The starting design was a 66-residue minibinder that lay against the helices of its target, a Clp R domain-containing protein from Actinomycetota, mainly through its own second and third helices. Every structure and binding outcome here was computed rather than measured.

Target sequence: MTTRPAPDTNAAMVLGMAATAMPFARSPEDQAERWLRILRLHGDAGTALQALGVSEAPLEDAQNGSSAEREPPSFEVAPDVITAVTEDAMELASRRGAPALGTADVLLAVMHVYGSDFDHVLRVHGTDRSEVLERLGVDLAGSPAD

Starting design: SSIRAEARRAFDELSEEFEKNGLEDHFAGFKDFAENLLKTSDDPELFKKLKESIQMIKEFLDEALN

Here is the predicted structure of the unmutated complex.
């Protein structure tokens, strides 16, 4: 008997979409953008993101700070990015004793795996890391209260 | 149901588009999920979600081809 929860239907859809979408991404920031667009539509992650007013497209003013960078499409994007997100999400679901991995776990895993690239994407879509964590009900008390 | 048939048709069309562009391997994970959902579910909301997800993937593919 394994202790690793399988994805629920919404999470499986998100992970399948991501596996298809990430090879077309041109950078880690482009990958993060695609994760956000996918997650915005599904399950508890989608509910949280839409409740925060996360825009479907980047806000125009947030994009005006730098020139667009274009890299060639990468068909060599390592498949381990999907594996890394999936493994982190499974750990999160297991720690909370969940019977299945949900899209909120995937969102938290994406935030961890992509770090500042995803933080940037959240900002250009109208939210930030702290608002997302609060909306998902993740306890921030573990942060130092210095 | 007709929403299931619509989702099946959308899936088949997307799968053909990936094949025509030599991108079958990139589609494999989603294909496995979608085929299982179409086989095992009777939930019309899931089929609506599947159609919506297919449309987003098509947009990603169209962006890559343009």
């Amino acid at each position: 008997m394994t202790t690793r929860p399988a994805p629920d239907t919404n999470a499986a859809m998100v992970l399948g979409m991501a596996a298809t979408a990430m090879p077309f991404a041109r950078s880690p920031e482009d990958q993060a953008e695609r994760w956000l667009r996918i997650l915005r539509l599904h399950g508890d992650a989608g509910t949280a993101l839409q409740a925060l007013g996360v825009s479907e497209a980047p806000l125009e003013d947030a994009q005006n700070g730098s020139s667009a960078e274009r890299e060639p499409p990468s068909f060599e994007v390592a498949p381990d990015v999907i594996t890394a997100v999936t493994e982190d999400a499974m750990e999160l679901a297991s720690r909370r004793g969940a019977p299945a991995l949900g899209t909120a776990d995937v969102l938290l895993a994406v935030m961890h795996v992509y770090g500042s690239d995803f933080d940037h994407v959240l900002r250009v879509h109208g939210t930030d890391r702290s608002e997302v964590l609060e909306r998902l009900g993740v306890d921030l008390a573990g942060s130092p209260a210095d | 149901s007709s929403i299931r048939a619509e989702a099946r048709r959308a899936f088949d069309e997307l799968s053909e588009e990936f094949e025509k562009n030599g991108l079958e391997d990139h589609f494999a994970g989603f294909k496995d999920f979608a085929e299982n959902l179409l086989k095992t579910s009777d939930d019309p909301e899931l089929f609506k979600k599947l159609k919506e997800s297919i449309q987003m993937i098509k947009e990603f593919l169209d962006e890559a081809l343009n």

On the binder's second helix, Phe30 and Phe33 covered the target from Thr9 to Met17. On the third, Met56 and Phe60 reached target Arg37 and Ile38, while Phe18, from the first, rested against target Thr20 and Phe24.

The first step was L23F/E52I. Binder Leu23 had touched target Phe24 and Phe75, while Glu52 had no lasting contact. As I read the prediction, the pair was a gain for binding, and it became the parent sequence, the base for further edits. Phe23 kept target Phe24, Ile52 reached target Leu41, and binder Glu63 gained a salt bridge to target Arg34. Added hydrophobic contact may have helped, though neither edit was tested alone.

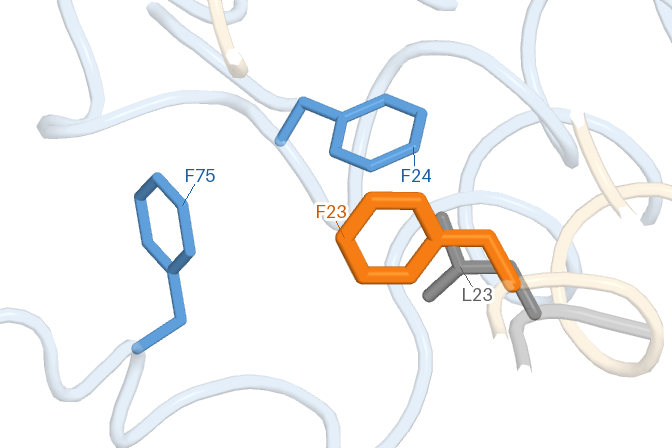
L23F beside target Phe24 and Phe75, with the old side chain gray, the new one orange and target residues blue. Here and below, any dashes link polar atoms that lie close in one sampled model; the description keeps to bonds found in a majority of the models.

Next came F30L/K49Q. Phe30 had rested on target Gly16 and Met17, and Lys49 had touched target Met13 and hydrogen-bonded to Asn10. With these edits, the binder was predicted to grip the target worse. Leu30 lost Met17 and Gln49 lost the hydrogen bond, and either loss could have been responsible.

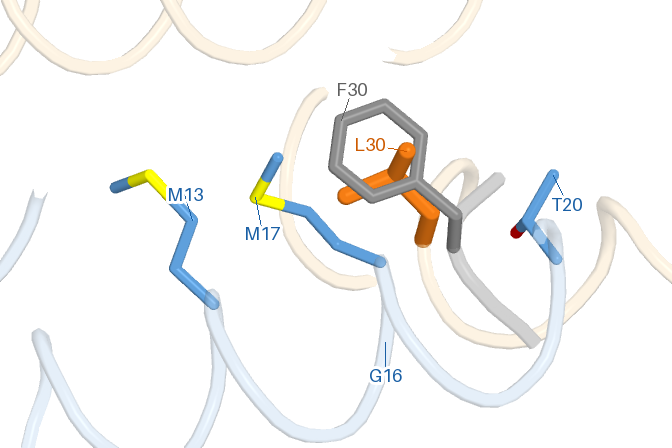
F30L with target Met13, Gly16, Met17 and Thr20.

L50W replaced a leucine that only grazed target Met13. With it in place, modelled engagement was far worse than for the parent sequence. No reliable bound arrangement emerged, so contacts offered no explanation. Perhaps tryptophan was too bulky to fit.

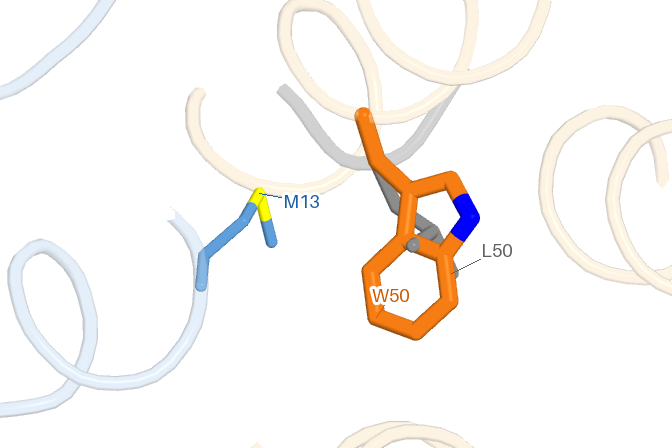
L50W beside target Met13.

F30Y/F60Q changed both the ring over target Gly16 and Met17 and the ring among target Ala21, Arg34, Arg37 and Ile38. Predicted affinity stood far below that of the parent sequence. The binder could not be placed with confidence. Both edits added polarity at packing sites, a plausible cost, but their shares were unclear.

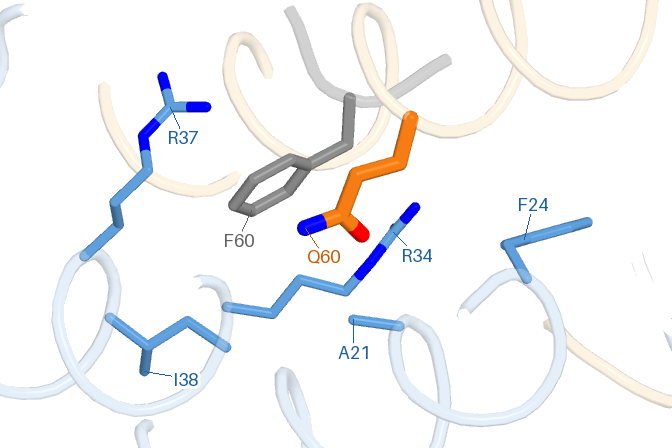
F60Q with target Ala21, Phe24, Arg34, Arg37 and Ile38.

F30S put a small polar residue where phenylalanine had covered target Gly16 and Met17. Against the parent sequence, computed binding was far weaker. Ser30 hydrogen-bonded to target Thr20 and the backbone of Gly16, but lost Met17. The new bonds apparently could not replace a buried ring.

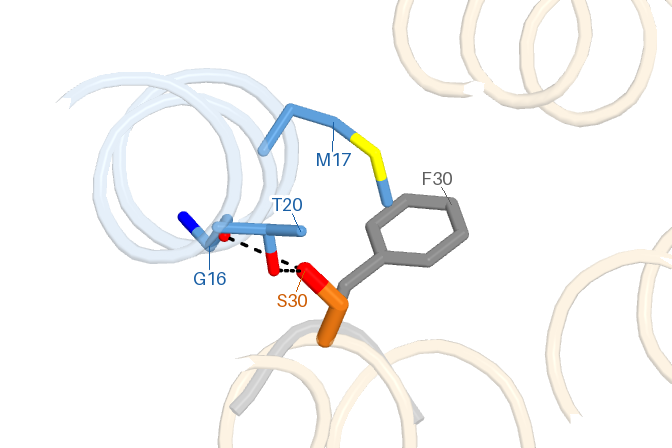
F30S with target Gly16, Met17 and Thr20.

F30H tried a different ring over the same target residues, Gly16 and Met17. With this edit, affinity was expected to fall sharply. His30 touched only Gly16. Like leucine and serine, it lost Met17, suggesting that this site needed phenylalanine's broad nonpolar face.

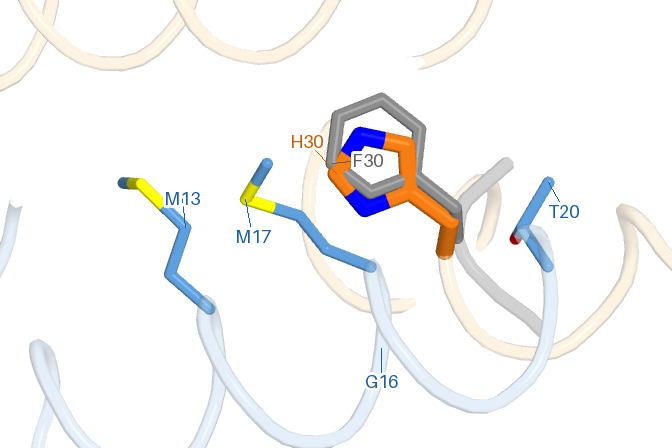
F30H with target Met13, Gly16, Met17 and Thr20.

F33Y added a hydroxyl to the ring lying on target Ala12 and Met13. The way I saw it, this was a large predicted loss for binding. Tyr33 kept Ala12, but both it and binder Lys49 lost Met13. The hydroxyl may have been hard to bury, shifting the ring off the methionine.

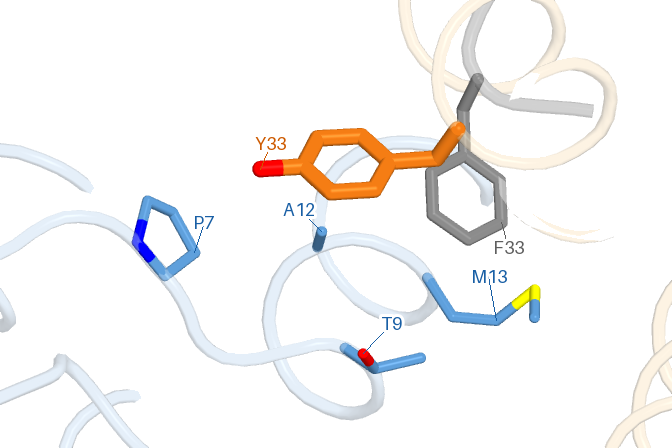
F33Y with target Pro7, Thr9, Ala12 and Met13.

F60L shrank the side chain nestled among target Ala21, Arg34, Arg37 and Ile38. With it, the modelled binder gripped the target far worse. Leu60 reached only Ala21 and Arg34, and the salt bridges from binder Glu59 to target Arg37 and binder Glu63 to target Arg34 disappeared. Hydrophobicity without the ring's size and shape seemed insufficient.

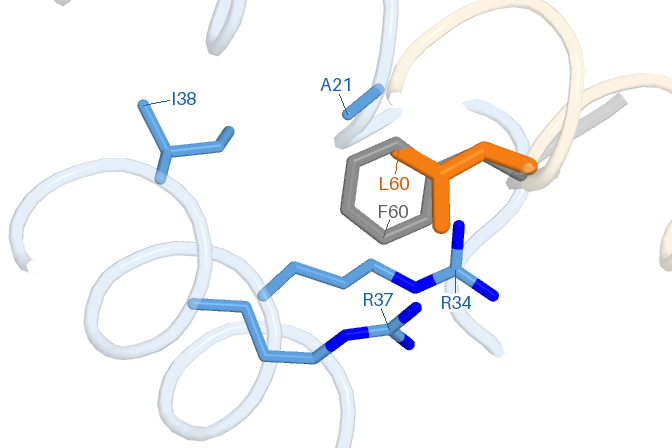
F60L with target Ala21, Arg34, Arg37 and Ile38.

The next step was K49R/L61F. Lys49 had contacted target Asn10 and Met13, and Leu61 had leaned on target Phe24. With both edits in place, predicted engagement was worse than for the parent sequence. Arg49 kept the Asn10 hydrogen bond but traded Met13 for target His42, while Phe61 stayed on Phe24. Either larger side chain might have fitted less well.

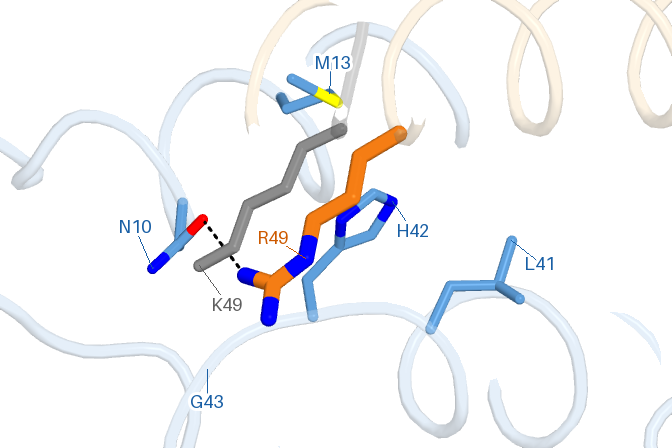
K49R with target Asn10, Met13, Leu41 and His42.

I57G removed a side chain that touched target Met17. Computed affinity stood below that of the parent sequence. Gly57 hardly reached Met17, and binder Ser53 and Met56 lost it, although Phe60 picked it up. Glycine probably left a gap and may have loosened the helix.

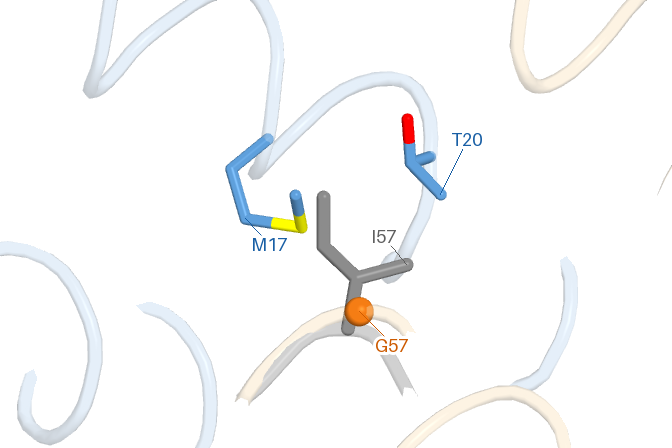
I57G with target Met17 and Thr20.

F23Y added a hydroxyl to the ring against target Phe24. Compared with the parent sequence, predicted binding was about equivalent, and the edit was not kept. Tyr23 held the same contact, so this site presumably had room for a polar tip.

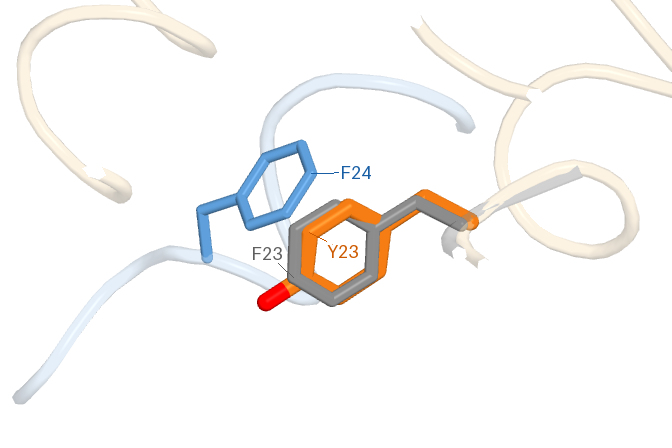
F23Y beside target Phe24.

G29V gave a side chain to a second-helix position with no consistent target contact. With this edit, affinity was expected to increase, and Val29 joined the parent sequence. It reached target Ala19, probably filling empty space with a small hydrophobic contact.

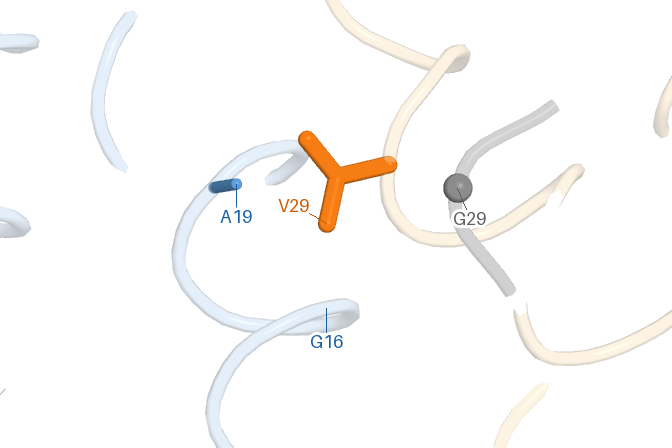
G29V with target Gly16 and Ala19.

L46E put a charge where leucine had touched target Thr9. To my eye, the prediction made it a non-event for binding, and Leu46 stayed. Glu46 only brushed target Thr9 and Met13, suggesting that the original contact had contributed little.

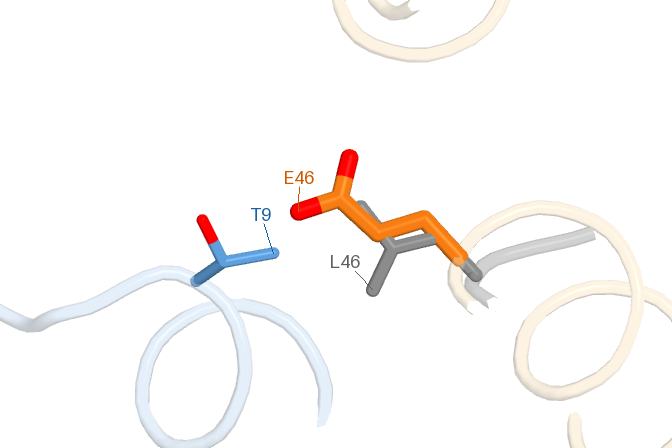
L46E beside target Thr9.

Then came E63D/A64L. Glu63 had formed salt bridges with target Arg34 and Arg37 near the like-charged target Glu60, and Ala64 had touched target Phe24. The edited binder was predicted to grip about the same, and neither edit was kept. Asp63 paired with target Arg26 and Arg34 but sat near target Asp30, while Leu64 remained on Phe24. One set of charge interactions seemed to have replaced a similar one.

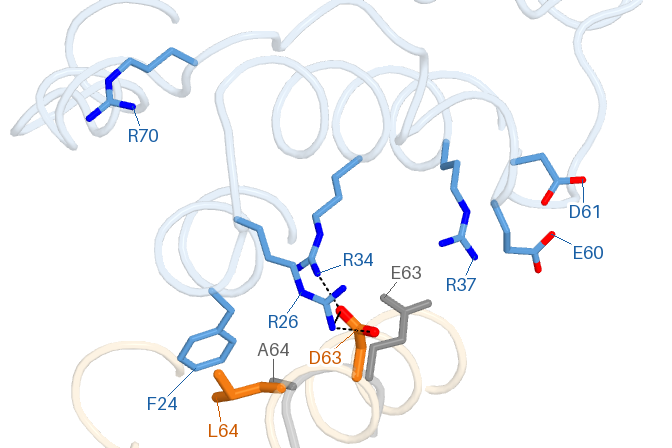
E63D/A64L with target Phe24, Arg26, Arg34, Arg37 and Glu60.

K49R/S53D changed two residues touching target Met13, with Ser53 also contacting target Met17 and hydrogen-bonding to His42. With the pair in place, modelled engagement was worse than for the parent sequence. Asp53 kept those contacts and Arg49 added a hydrogen bond to the target's Leu41 backbone, but binder Phe33 lost target Thr9 and binder Ile52 lost Leu41. Burying a charge beside methionines may have been costly, though the arginine could also have contributed.

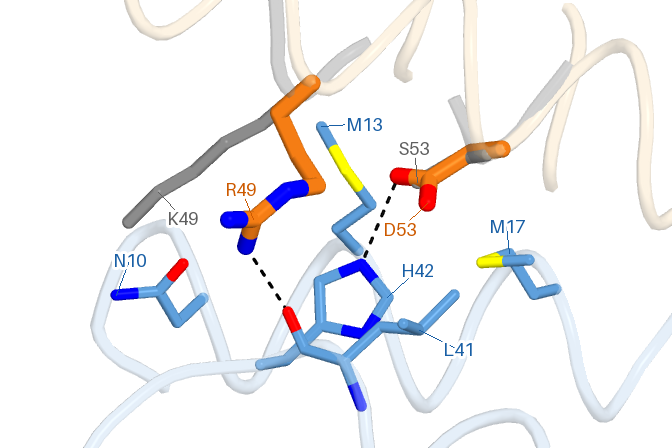
K49R/S53D with target Asn10, Met13, Met17, Leu41 and His42.

F23Y/E59Y revisited the ring on target Phe24 and replaced a glutamate that by now only skimmed target Arg37. Predicted affinity stood roughly level with that of the parent sequence, which was retained. Tyr23 kept Phe24 and Tyr59 found target Leu59, while binder Phe60 lost Arg37. The gain and loss may have cancelled.

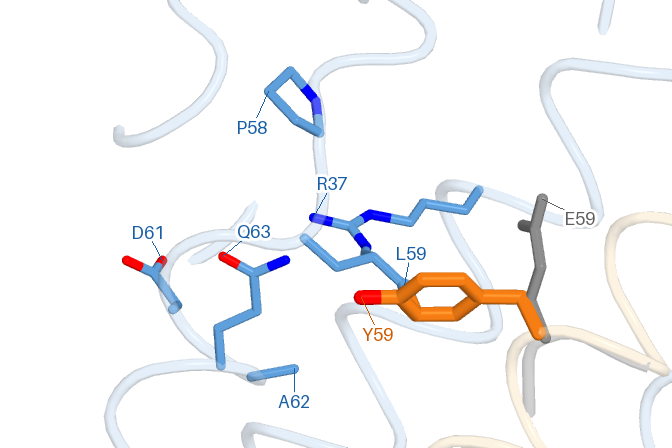
E59Y with target Arg37, Pro58 and Leu59.

E63N/L65D neutralized the partner of target Arg34 and Arg37 and replaced a leucine with no regular target contact. Against the parent sequence, computed binding was weaker. Asn63 touched target Leu59 but made no salt bridges, and Asp65 found no steady partner. The lost charge pairing was a likely cause, although an effect of Asp65 could not be excluded.

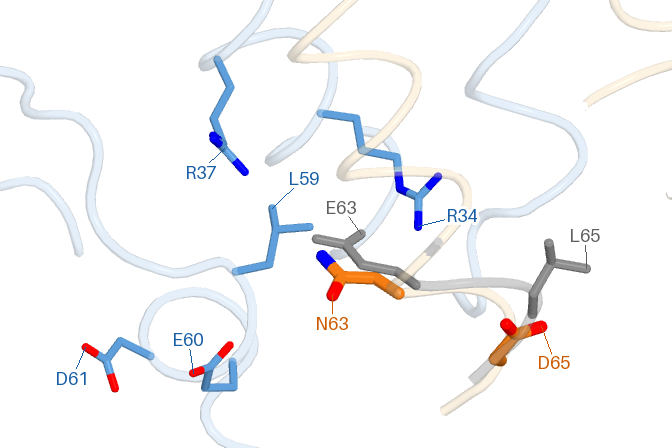
E63N/L65D with target Arg34, Arg37, Leu59 and Glu60.

H26Q/M56E followed. His26 had touched target Pro23 and Phe24, its backbone hydrogen-bonding to Thr20, and Met56 had lain against target Met17, Arg37, Ile38 and Leu41. With these edits, affinity was expected to increase, and both were kept. Gln26 preserved its contacts and added hydrogen bonds to the Thr20 backbone. Glu56 still touched Met17 and Leu41 and formed salt bridges with target Arg37 and Arg40, although binder Glu63 lost target Arg34. Better polar pairing at either site could explain the gain.

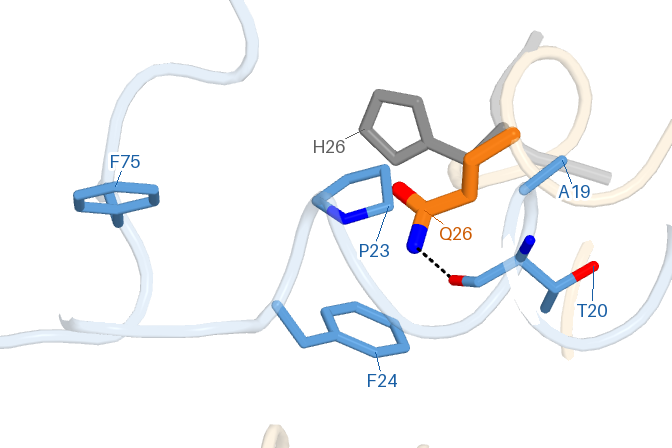
H26Q with target Ala19, Thr20, Pro23 and Phe24.

The best design overall carried L23F/H26Q/G29V/E52I/M56E and was predicted to bind far better than the start, with a confidently modelled interface.

Final design: SSIRAEARRAFDELSEEFEKNGFEDQFAVFKDFAENLLKTSDDPELFKKLKISIQEIKEFLDEALN

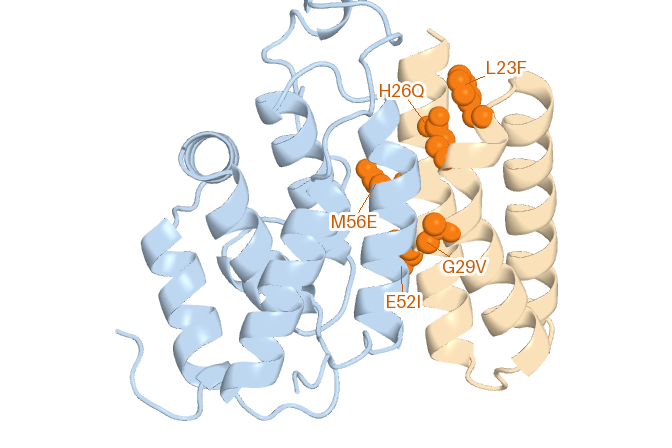
The whole final complex, with the target pale blue, the binder pale orange and side chains that differ from the start as orange spheres.

For this target, the predictions favored a hydrophobic core built on phenylalanines at binder positions 30, 33 and 60, covering target Gly16 and Met17, Ala12 and Met13, and the site between Ala21 and Ile38, respectively. Around these, they favored Ile57 on target Met17 and Val29 on target Ala19. Phe23 and Ile52, introduced together, extended the nonpolar surface over target Phe24 and Leu41.

At the polar margins, they favored acidic residues at binder positions 56 and 63 facing the target's arginines, and Gln26 bonding to target Thr20, though Gln26 and Glu56 were only tested as a pair. Binder positions 23, 46, 59 and 64 tolerated some variation. The predictions argued against shrinking the core rings or making them more polar, and against tryptophan at 50 or glycine at 57. Less certainly, since these edits came in pairs, they also disfavored replacing Lys49, placing an acid at 53 or removing the charge at 63.